# Shaping a nanobody against Ignisphaera phosphomevalonate dehydratase

This site on Ignisphaera phosphomevalonate dehydratase poses a problem of mixed chemistry. A binder must cover a largely nonpolar helical surface while accommodating charged and polar groups on the neighboring strands and loop.

Target sequence: MPSKRTLIAKVKARVVGRSVSGEALVSTVPISFLGDVDKETGVIISPENPLKGVSIANRILVVERTRGSTVGIYVLYALAKRGRAPKAIVASKPDPVVIAGSVLCDVTYVYGVPRNVIEKIRCGDLVDVDAERGEVMFWRVER

Starting nanobody: DVQLVESGGGLVQPGGSLRLSCAASESIAGILLLAWYRQGPGEQRELVAVISDILRIFYADSVKGRFTISRDNAKNMVYLLMSNLRPEDTAVYYCNRIPPGPWGQGTQVTVSS

A model of the two together, with the target as the first chain:
Amino acid sequence: MPSKRTLIAKVKARVVGRSVSGEALVSTVPISFLGDVDKETGVIISPENPLKGVSIANRILVVERTRGSTVGIYVLYALAKRGRAPKAIVASKPDPVVIAGSVLCDVTYVYGVPRNVIEKIRCGDLVDVDAERGEVMFWRVER
Amino acid sequence: DVQLVESGGGLVQPGGSLRLSCAASESIAGILLLAWYRQGPGEQRELVAVISDILRIFYADSVKGRFTISRDNAKNMVYLLMSNLRPEDTAVYYCNRIPPGPWGQGTQVTVSS
């Protein structure tokens, strides 16, 4: 099933971790790994999140910001051990808890993406993270 | 709780180097994340560098390329090698695990001409 892709944006950003590519899962509300995500399945369980019932596993989670909690590192770690962590987390604002979790869990963390770029991204868009260049590309995939 | 004691600070000229040490009261081999923080005058404590048990490392942008974090599990030590120091690196430096345990007194680094 061949796809056409159109570049939405190419931006400089801070990348913690390795280069990855994957499908965007966009949260329109901040996510806390403690309380908003099931530590065994990666499923979003927050009733206030439109993505409730959707797993973050092996997706690139796109969110303006996270709500940091030092206990949230344990949720991300548990998911990573089960193979259900996201490939990457992409955000506008840095979160030191997620930085630490990225280091521990080998989950790529991208921050400093402008808010107006985040607002253009939709679930299903393709995200290419280039850790060496500190760049992120977002592509709209037409099916 | 592991106790962590910082040392090695001092007064240094711009462009100079210092090695900070962090001695642990018990084994650090099982500690998944160790970090250095700093707090400048009138500022909040900020993360400087993180090192995992398998030697994955993060540096804050302000210090990347100038600072090196390391850990020696056999000696229960964490180190921060600081080079090409600048006046804005002036701060009290702290080491801790993540999530943090009790904070030590820190070690003062002063960079002045």

Numbering is sequential along each chain, with no antibody scheme. All structures and binding outcomes are computed predictions, and none has been measured. Each step mutates the best design so far, called the template.

## 1. Ser52Val, Tyr59Asp and Pro99Tyr

In the binder's CDR2, Ser52 grazes target Val103, and the Tyr59 backbone hydrogen-bonds to target Arg14. Pro99, in CDR3, rests on target Thr70 and Tyr74. The triple variant is predicted to lose much of its affinity. It has no reliable pose, and no single mutation can be blamed.

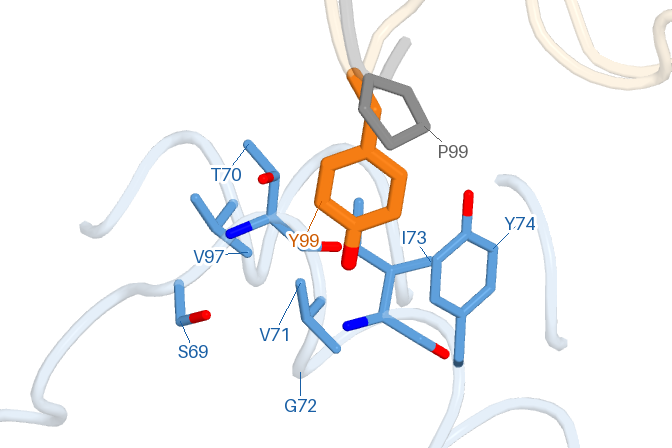
Pro99Tyr overlaid on the template's pose near target Thr70 and Tyr74, with the old side chain gray, the new one orange and target residues blue. Here and below, any dashes link polar atoms that lie close in one sampled model; the text counts only contacts that most of the models share.

## 2. Ser52Trp and Phe58Gln

Binder Ser52 sits at the edge of target Val103, while Phe58 in CDR2 covers target Val16 and Ile99. In the model, this form performs far worse than the template and finds no convincing placement. Crowding by tryptophan or loss of the nonpolar ring could each be responsible.

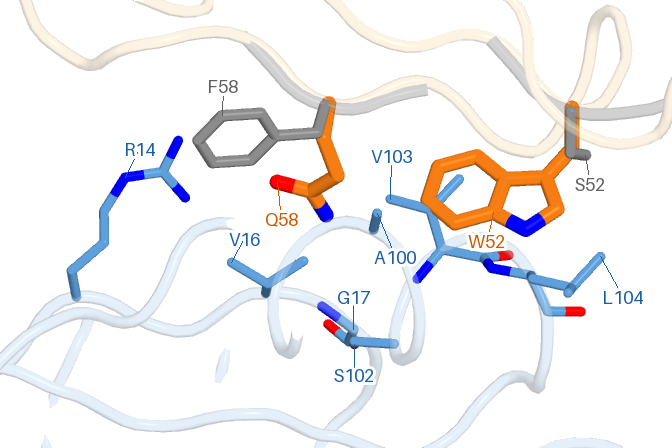
Ser52Trp and Phe58Gln overlaid on the template's pose near target Val16 and Val103.

## 3. Leu33Asp

Leu33, in the binder's CDR1, nestles against target Ala100, Val103 and Leu104. Aspartate here is expected to weaken the complex greatly. No dependable pose emerges, probably because a carboxylate gives up water on burial and finds no partner among these nonpolar side chains.

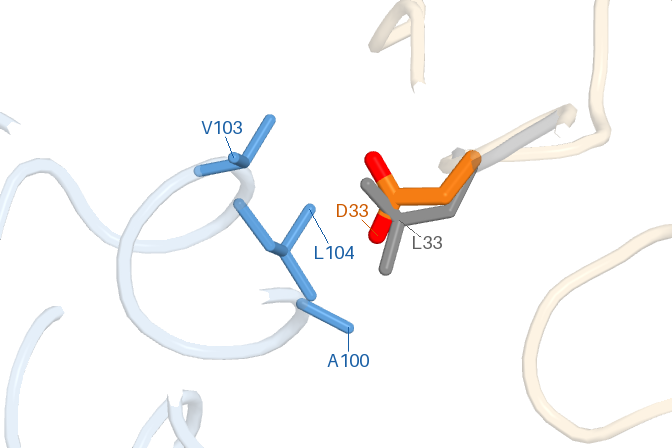
Leu33Asp overlaid on the template's pose beside target Ala100, Val103 and Leu104.

## 4. Leu33Tyr

An aromatic ring now replaces the binder leucine that meets target Ala100, Val103 and Leu104. The predicted effect is to weaken binding sharply, leaving the pose uncertain. Together with the aspartate result, this suggests that the patch needs both nonpolar character and a compact shape.

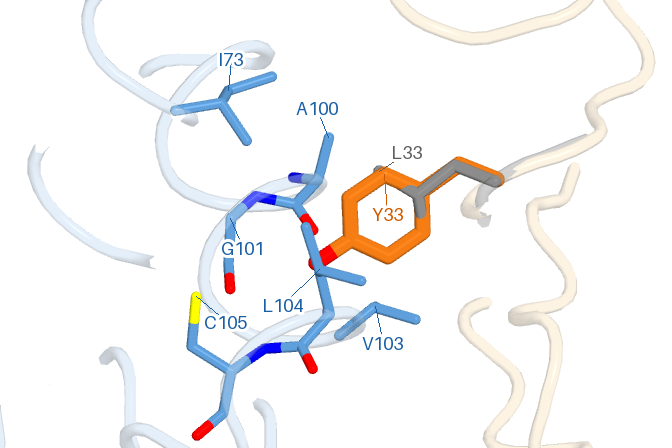
Leu33Tyr overlaid on the template's pose among target Ile73, Ala100, Val103 and Leu104.

## 5. Phe58Tyr and Tyr59Glu

Binder Phe58 lies on target Val16 and Ile99, and Tyr59 holds target Arg14 through its backbone. The double variant gains predicted affinity and becomes the template.

Tyr58 keeps the ring's packing, extends it to Arg14 and hydrogen-bonds to target Tyr111. Glu59 retains the backbone bond. Elsewhere, binder Asp61 gains a hydrogen bond to Tyr111, and binder Arg56 gains one to the target's Val103 backbone. The added hydroxyl plausibly helps, as may negative charge near Arg14, but neither mutation is tested alone.

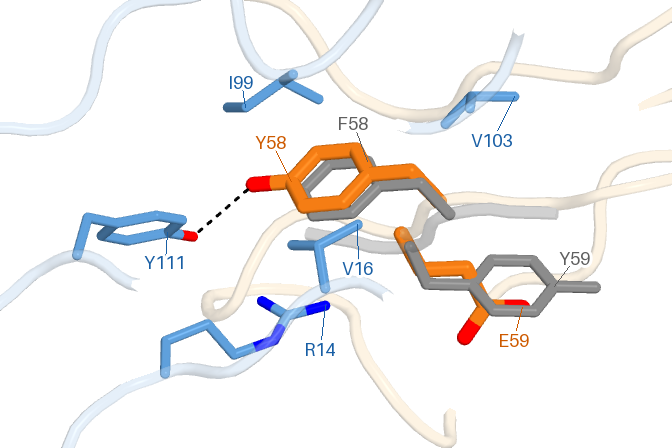
Phe58Tyr and Tyr59Glu with target Arg14, Val16, Ile99 and Tyr111.

## 6. Leu33Tyr on the new template

Binder Leu33 now touches target Ile73 as well as Ala100, Val103 and Leu104. The tyrosine form is computed to perform far worse than the template, again without a credible pose. The CDR2 changes apparently make no extra room for this ring.

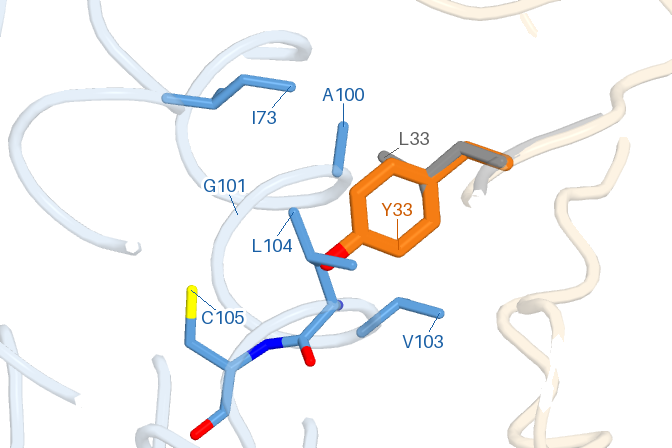
Leu33Tyr overlaid on the updated template's pose near target Ile73, Ala100, Val103 and Leu104.

## 7. Ile57Val

Ile57, in the binder's CDR2, only brushes target Val103. Shortening it is expected to leave the complex about as strong as before, and the template stays. Valine makes the same glancing contact, so the missing carbon probably contributes little.

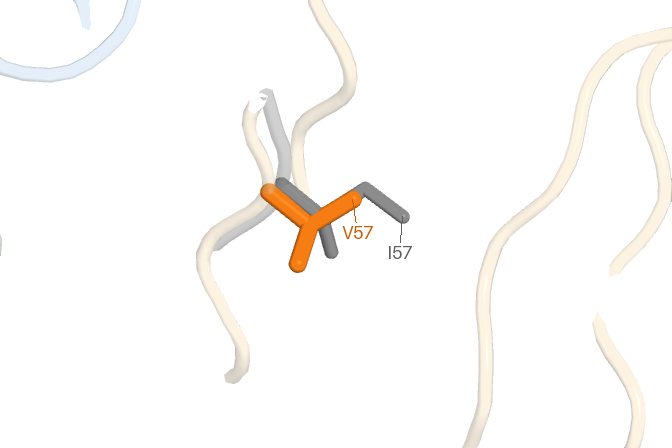
Ile57Val, with no target residue close enough to draw.

## 8. Arg56Tyr

Arg56, in the binder's CDR2, hydrogen-bonds to the backbone of target Val103 and Leu104 and leans on Val103 and Asp106. Tyrosine weakens predicted binding severely, and no trustworthy pose remains. It likely cannot replace a flexible, positive side chain that donates hydrogen bonds to backbone carbonyls beside an acidic residue.

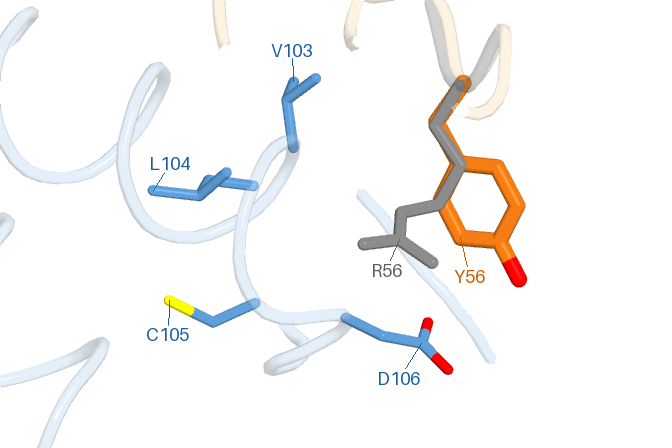
Arg56Tyr overlaid on the template's pose near target Val103, Leu104 and Asp106.

## 9. Leu33Phe and Arg56Tyr

These mutations replace the binder leucine on the target's nonpolar patch and the arginine bonded to its backbone. The variant suffers a large predicted loss of affinity and cannot be placed reliably. Arg56Tyr does that alone, so this step says little about phenylalanine.

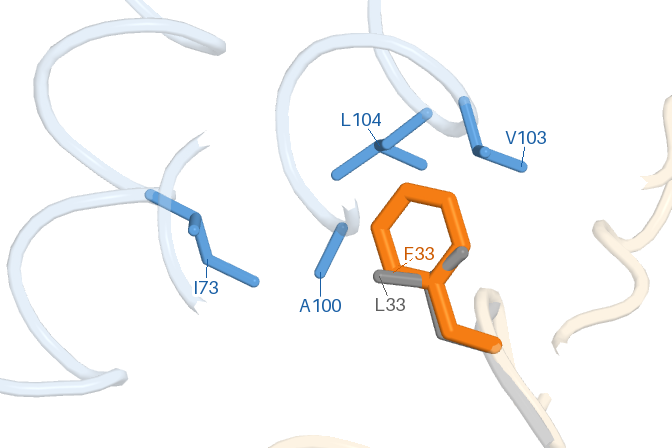
Leu33Phe overlaid on the template's pose near target Ile73, Ala100, Val103 and Leu104.

## 10. Leu33Arg, Ser52Pro and Tyr58Ile

Binder Leu33 and Ser52 both border target Val103, while Tyr58 spans target Arg14, Val16, Ile99 and Tyr111. This form is modelled to perform far worse than the template, with an unresolved pose. A buried charge, a constrained CDR2 backbone and a lost ring are all possible causes.

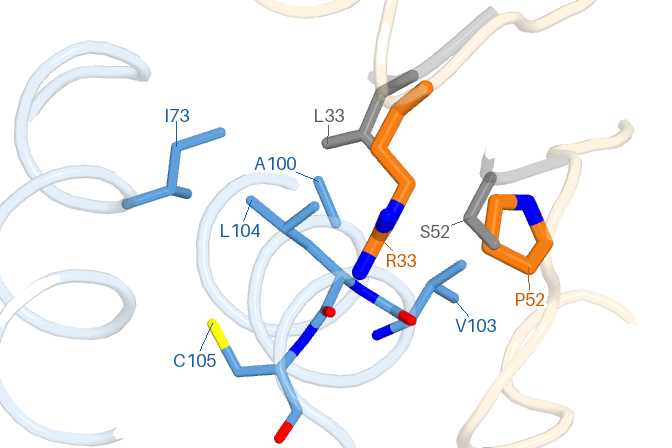
Leu33Arg and Ser52Pro overlaid on the template's pose near target Ala100, Val103 and Leu104.

## 11. Arg56Gln and Tyr58Asn

Binder Arg56 bonds to the target backbone at Val103 and Leu104, and Tyr58 bonds to target Tyr111. The pair of amides is expected to weaken the complex greatly, and no clear pose appears. Both can form hydrogen bonds, but they may lack the necessary reach and packing surface.

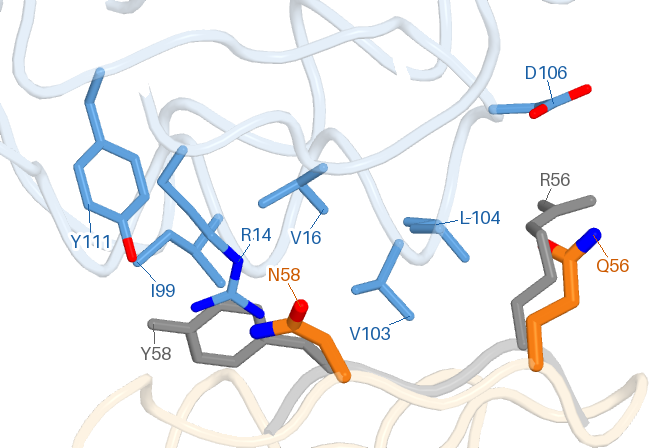
Arg56Gln and Tyr58Asn overlaid on the template's pose near target Val16, Val103, Asp106 and Tyr111.

## 12. Ser52Trp and Ile98Val

Binder Ser52 skims target Val103, and Ile98 in CDR3 lies against target Thr70 and Ala100. The computed effect is a steep drop in binding, with no settled pose. Tryptophan, shared with step 2, is a suspect, though trimming Ile98 could also cost packing.

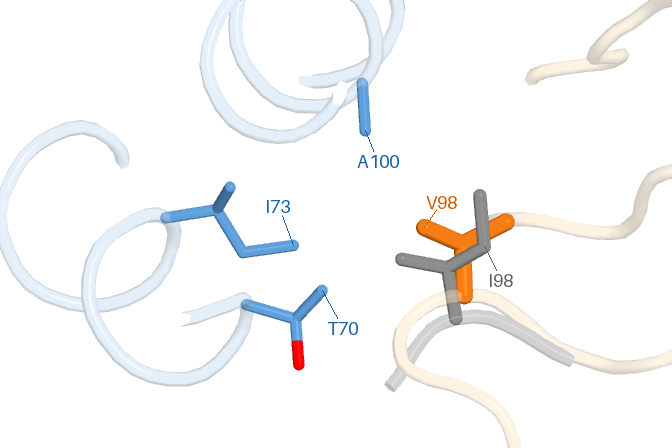
Ile98Val overlaid on the template's pose near target Thr70, Ile73 and Ala100.

## 13. Ala29Leu, Leu34Val and Ile57Thr

Binder Ala29 and Leu34, both in CDR1, make no lasting contact with the target, and Ile57 just reaches target Val103. The variant gains predicted affinity, and all three mutations carry forward.

The new residues are no more engaged than the old, but the binder's framework residue Leu47 now packs against target Pro96 and Ile99. A subtle reseating may explain the gain, which cannot be assigned to any one mutation.

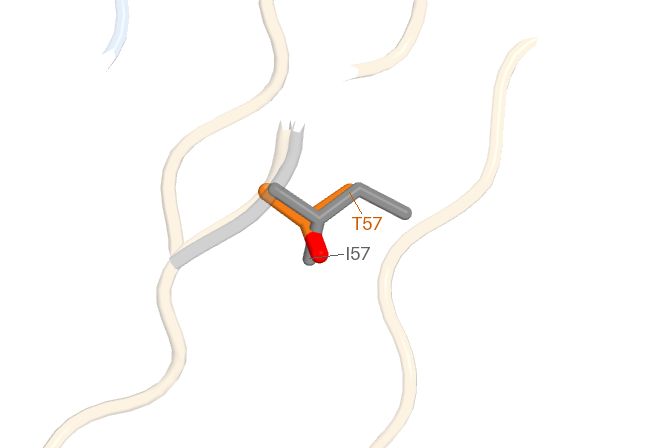
Ile57Thr, with no target residue near enough to show.

## 14. Tyr58Ile

Binder Tyr58 covers target Arg14, Val16 and Ile99 and hydrogen-bonds to Tyr111. The isoleucine form is predicted to perform far worse than the template.

The pose shifts, putting Ile58 on target Ala100, Val103 and Leu104. Binder Leu33 leaves Ala100 and Val103 for target Tyr74 and Tyr77, binder Leu32 loses Leu104, and binder Ser52 bonds to Tyr77. The aromatic ring seems to hold the nanobody in register, which nonpolar character alone does not achieve.

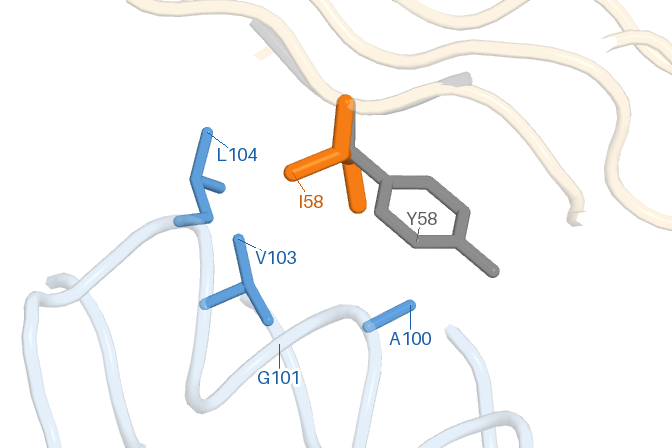
Tyr58Ile near target Ala100, Val103 and Leu104, with the old binder overlaid on the new pose.

## 15. Ser52Gly, Tyr58Trp and Pro99Asp

Binder Ser52 grazes target Val103, Tyr58 lies across the target's strand residues, and Pro99 rests on target Thr70 and Tyr74. These mutations are expected to weaken the complex greatly.

Trp58 retains tyrosine's contacts and Gly52 still skims Val103, while Asp99 bonds to Thr70 but loses Tyr74. Binder Arg56 gains a bond to the target's Cys105 backbone but stops packing on Asp106. The links from binder Leu47 to target Ile99 and from binder Asp61 to target Tyr111 also disappear. The new hydrogen bonds apparently fail to offset the losses, though the responsible mutation is unknown.

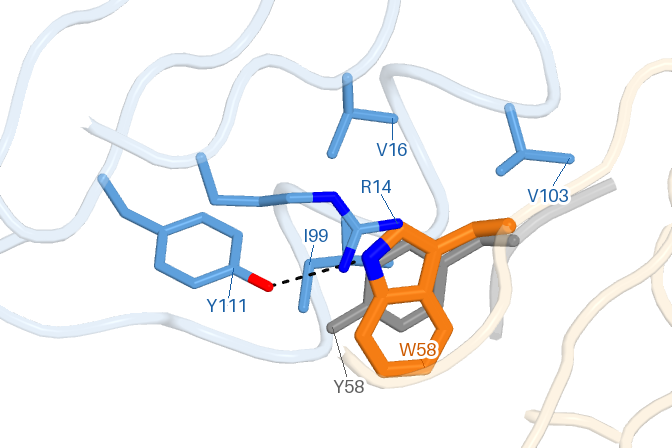
Tyr58Trp with target Arg14, Val16, Ile99 and Tyr111.

## 16. Ile54Arg

Ile54, in the binder's CDR2, has no persistent contact with the target. Arginine strengthens predicted binding and joins the template. It makes no lasting contact either, so the contacts do not explain the gain.

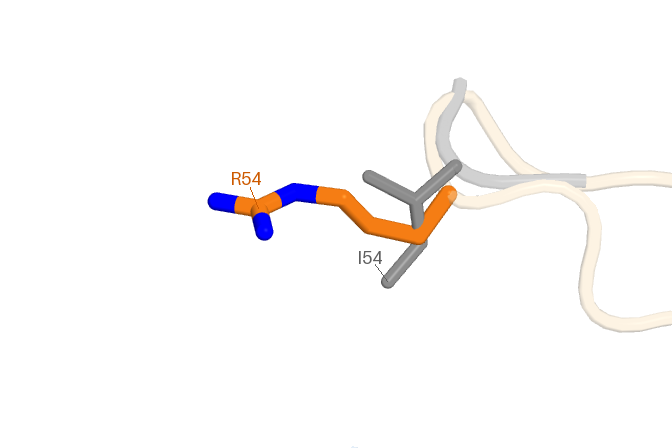
Ile54Arg, with no target residue within drawing range.

## 17. Ile51Tyr

Ile51, also in the binder's CDR2, lightly touches target Val103. The tyrosine variant is predicted to lose much of its affinity, so the template stands.

Tyr51 has no stable target contact. Binder Leu33 trades target Val103 for Ile73, and binder Lys64 stops packing against target Arg14. The larger ring may disturb the nanobody's own packing and thereby its binding face.

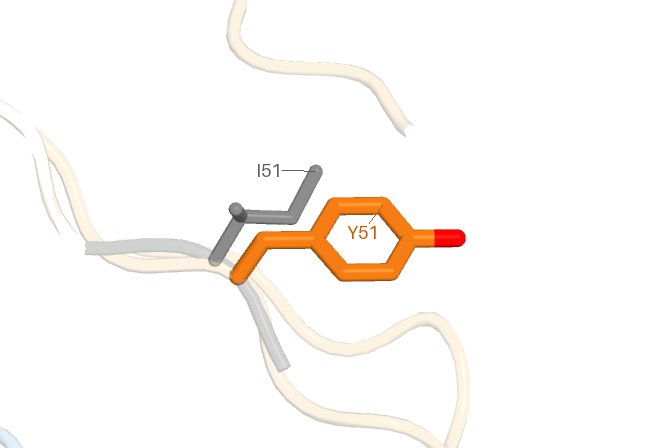
Ile51Tyr, with no target residue close enough to appear.

## What the target wants

The best design is the template from step 16, carrying Ala29Leu, Leu34Val, Ile54Arg, Ile57Thr, Phe58Tyr and Tyr59Glu. Its modelled interface is confident, and it is predicted to bind far better than the starting nanobody.

Final sequence: DVQLVESGGGLVQPGGSLRLSCAASESILGILLVAWYRQGPGEQRELVAVISDRLRTYEADSVKGRFTISRDNAKNMVYLLMSNLRPEDTAVYYCNRIPPGPWGQGTQVTVSS

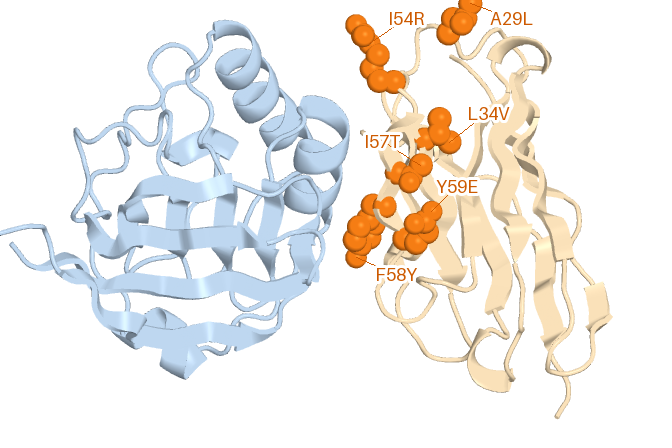
The final complex, with the target pale blue, the binder pale orange and side chains that differ from the start as orange spheres.

The predictions favor compact nonpolar side chains on the target's helices. Binder Leu33 covers Ala100, Val103 and Leu104, supported by binder Leu32 and Val50. Binder Leu47 meets target Ile99, while the binder's Ile98 and Pro99 cover target Thr70, Tyr74 and Ala100.

At the polar margins, they favor binder Arg56 against the target's Val103 backbone and Asp106, and an aromatic residue at binder position 58. The best design has tyrosine there, packing on target Val16 and Ile99 and bonding to Tyr111. Target Arg14 takes a backbone bond from binder Glu59 and a salt bridge from binder Asp61.

Binder position 57 tolerates smaller side chains, and arginine is favored at 54 for reasons that remain unclear. The clearest mutations to avoid are aspartate or tyrosine at 33, tyrosine at 51 or 56, and isoleucine at 58. Replacing binder Ser52 or Pro99 also looks risky, although those changes are only seen alongside others.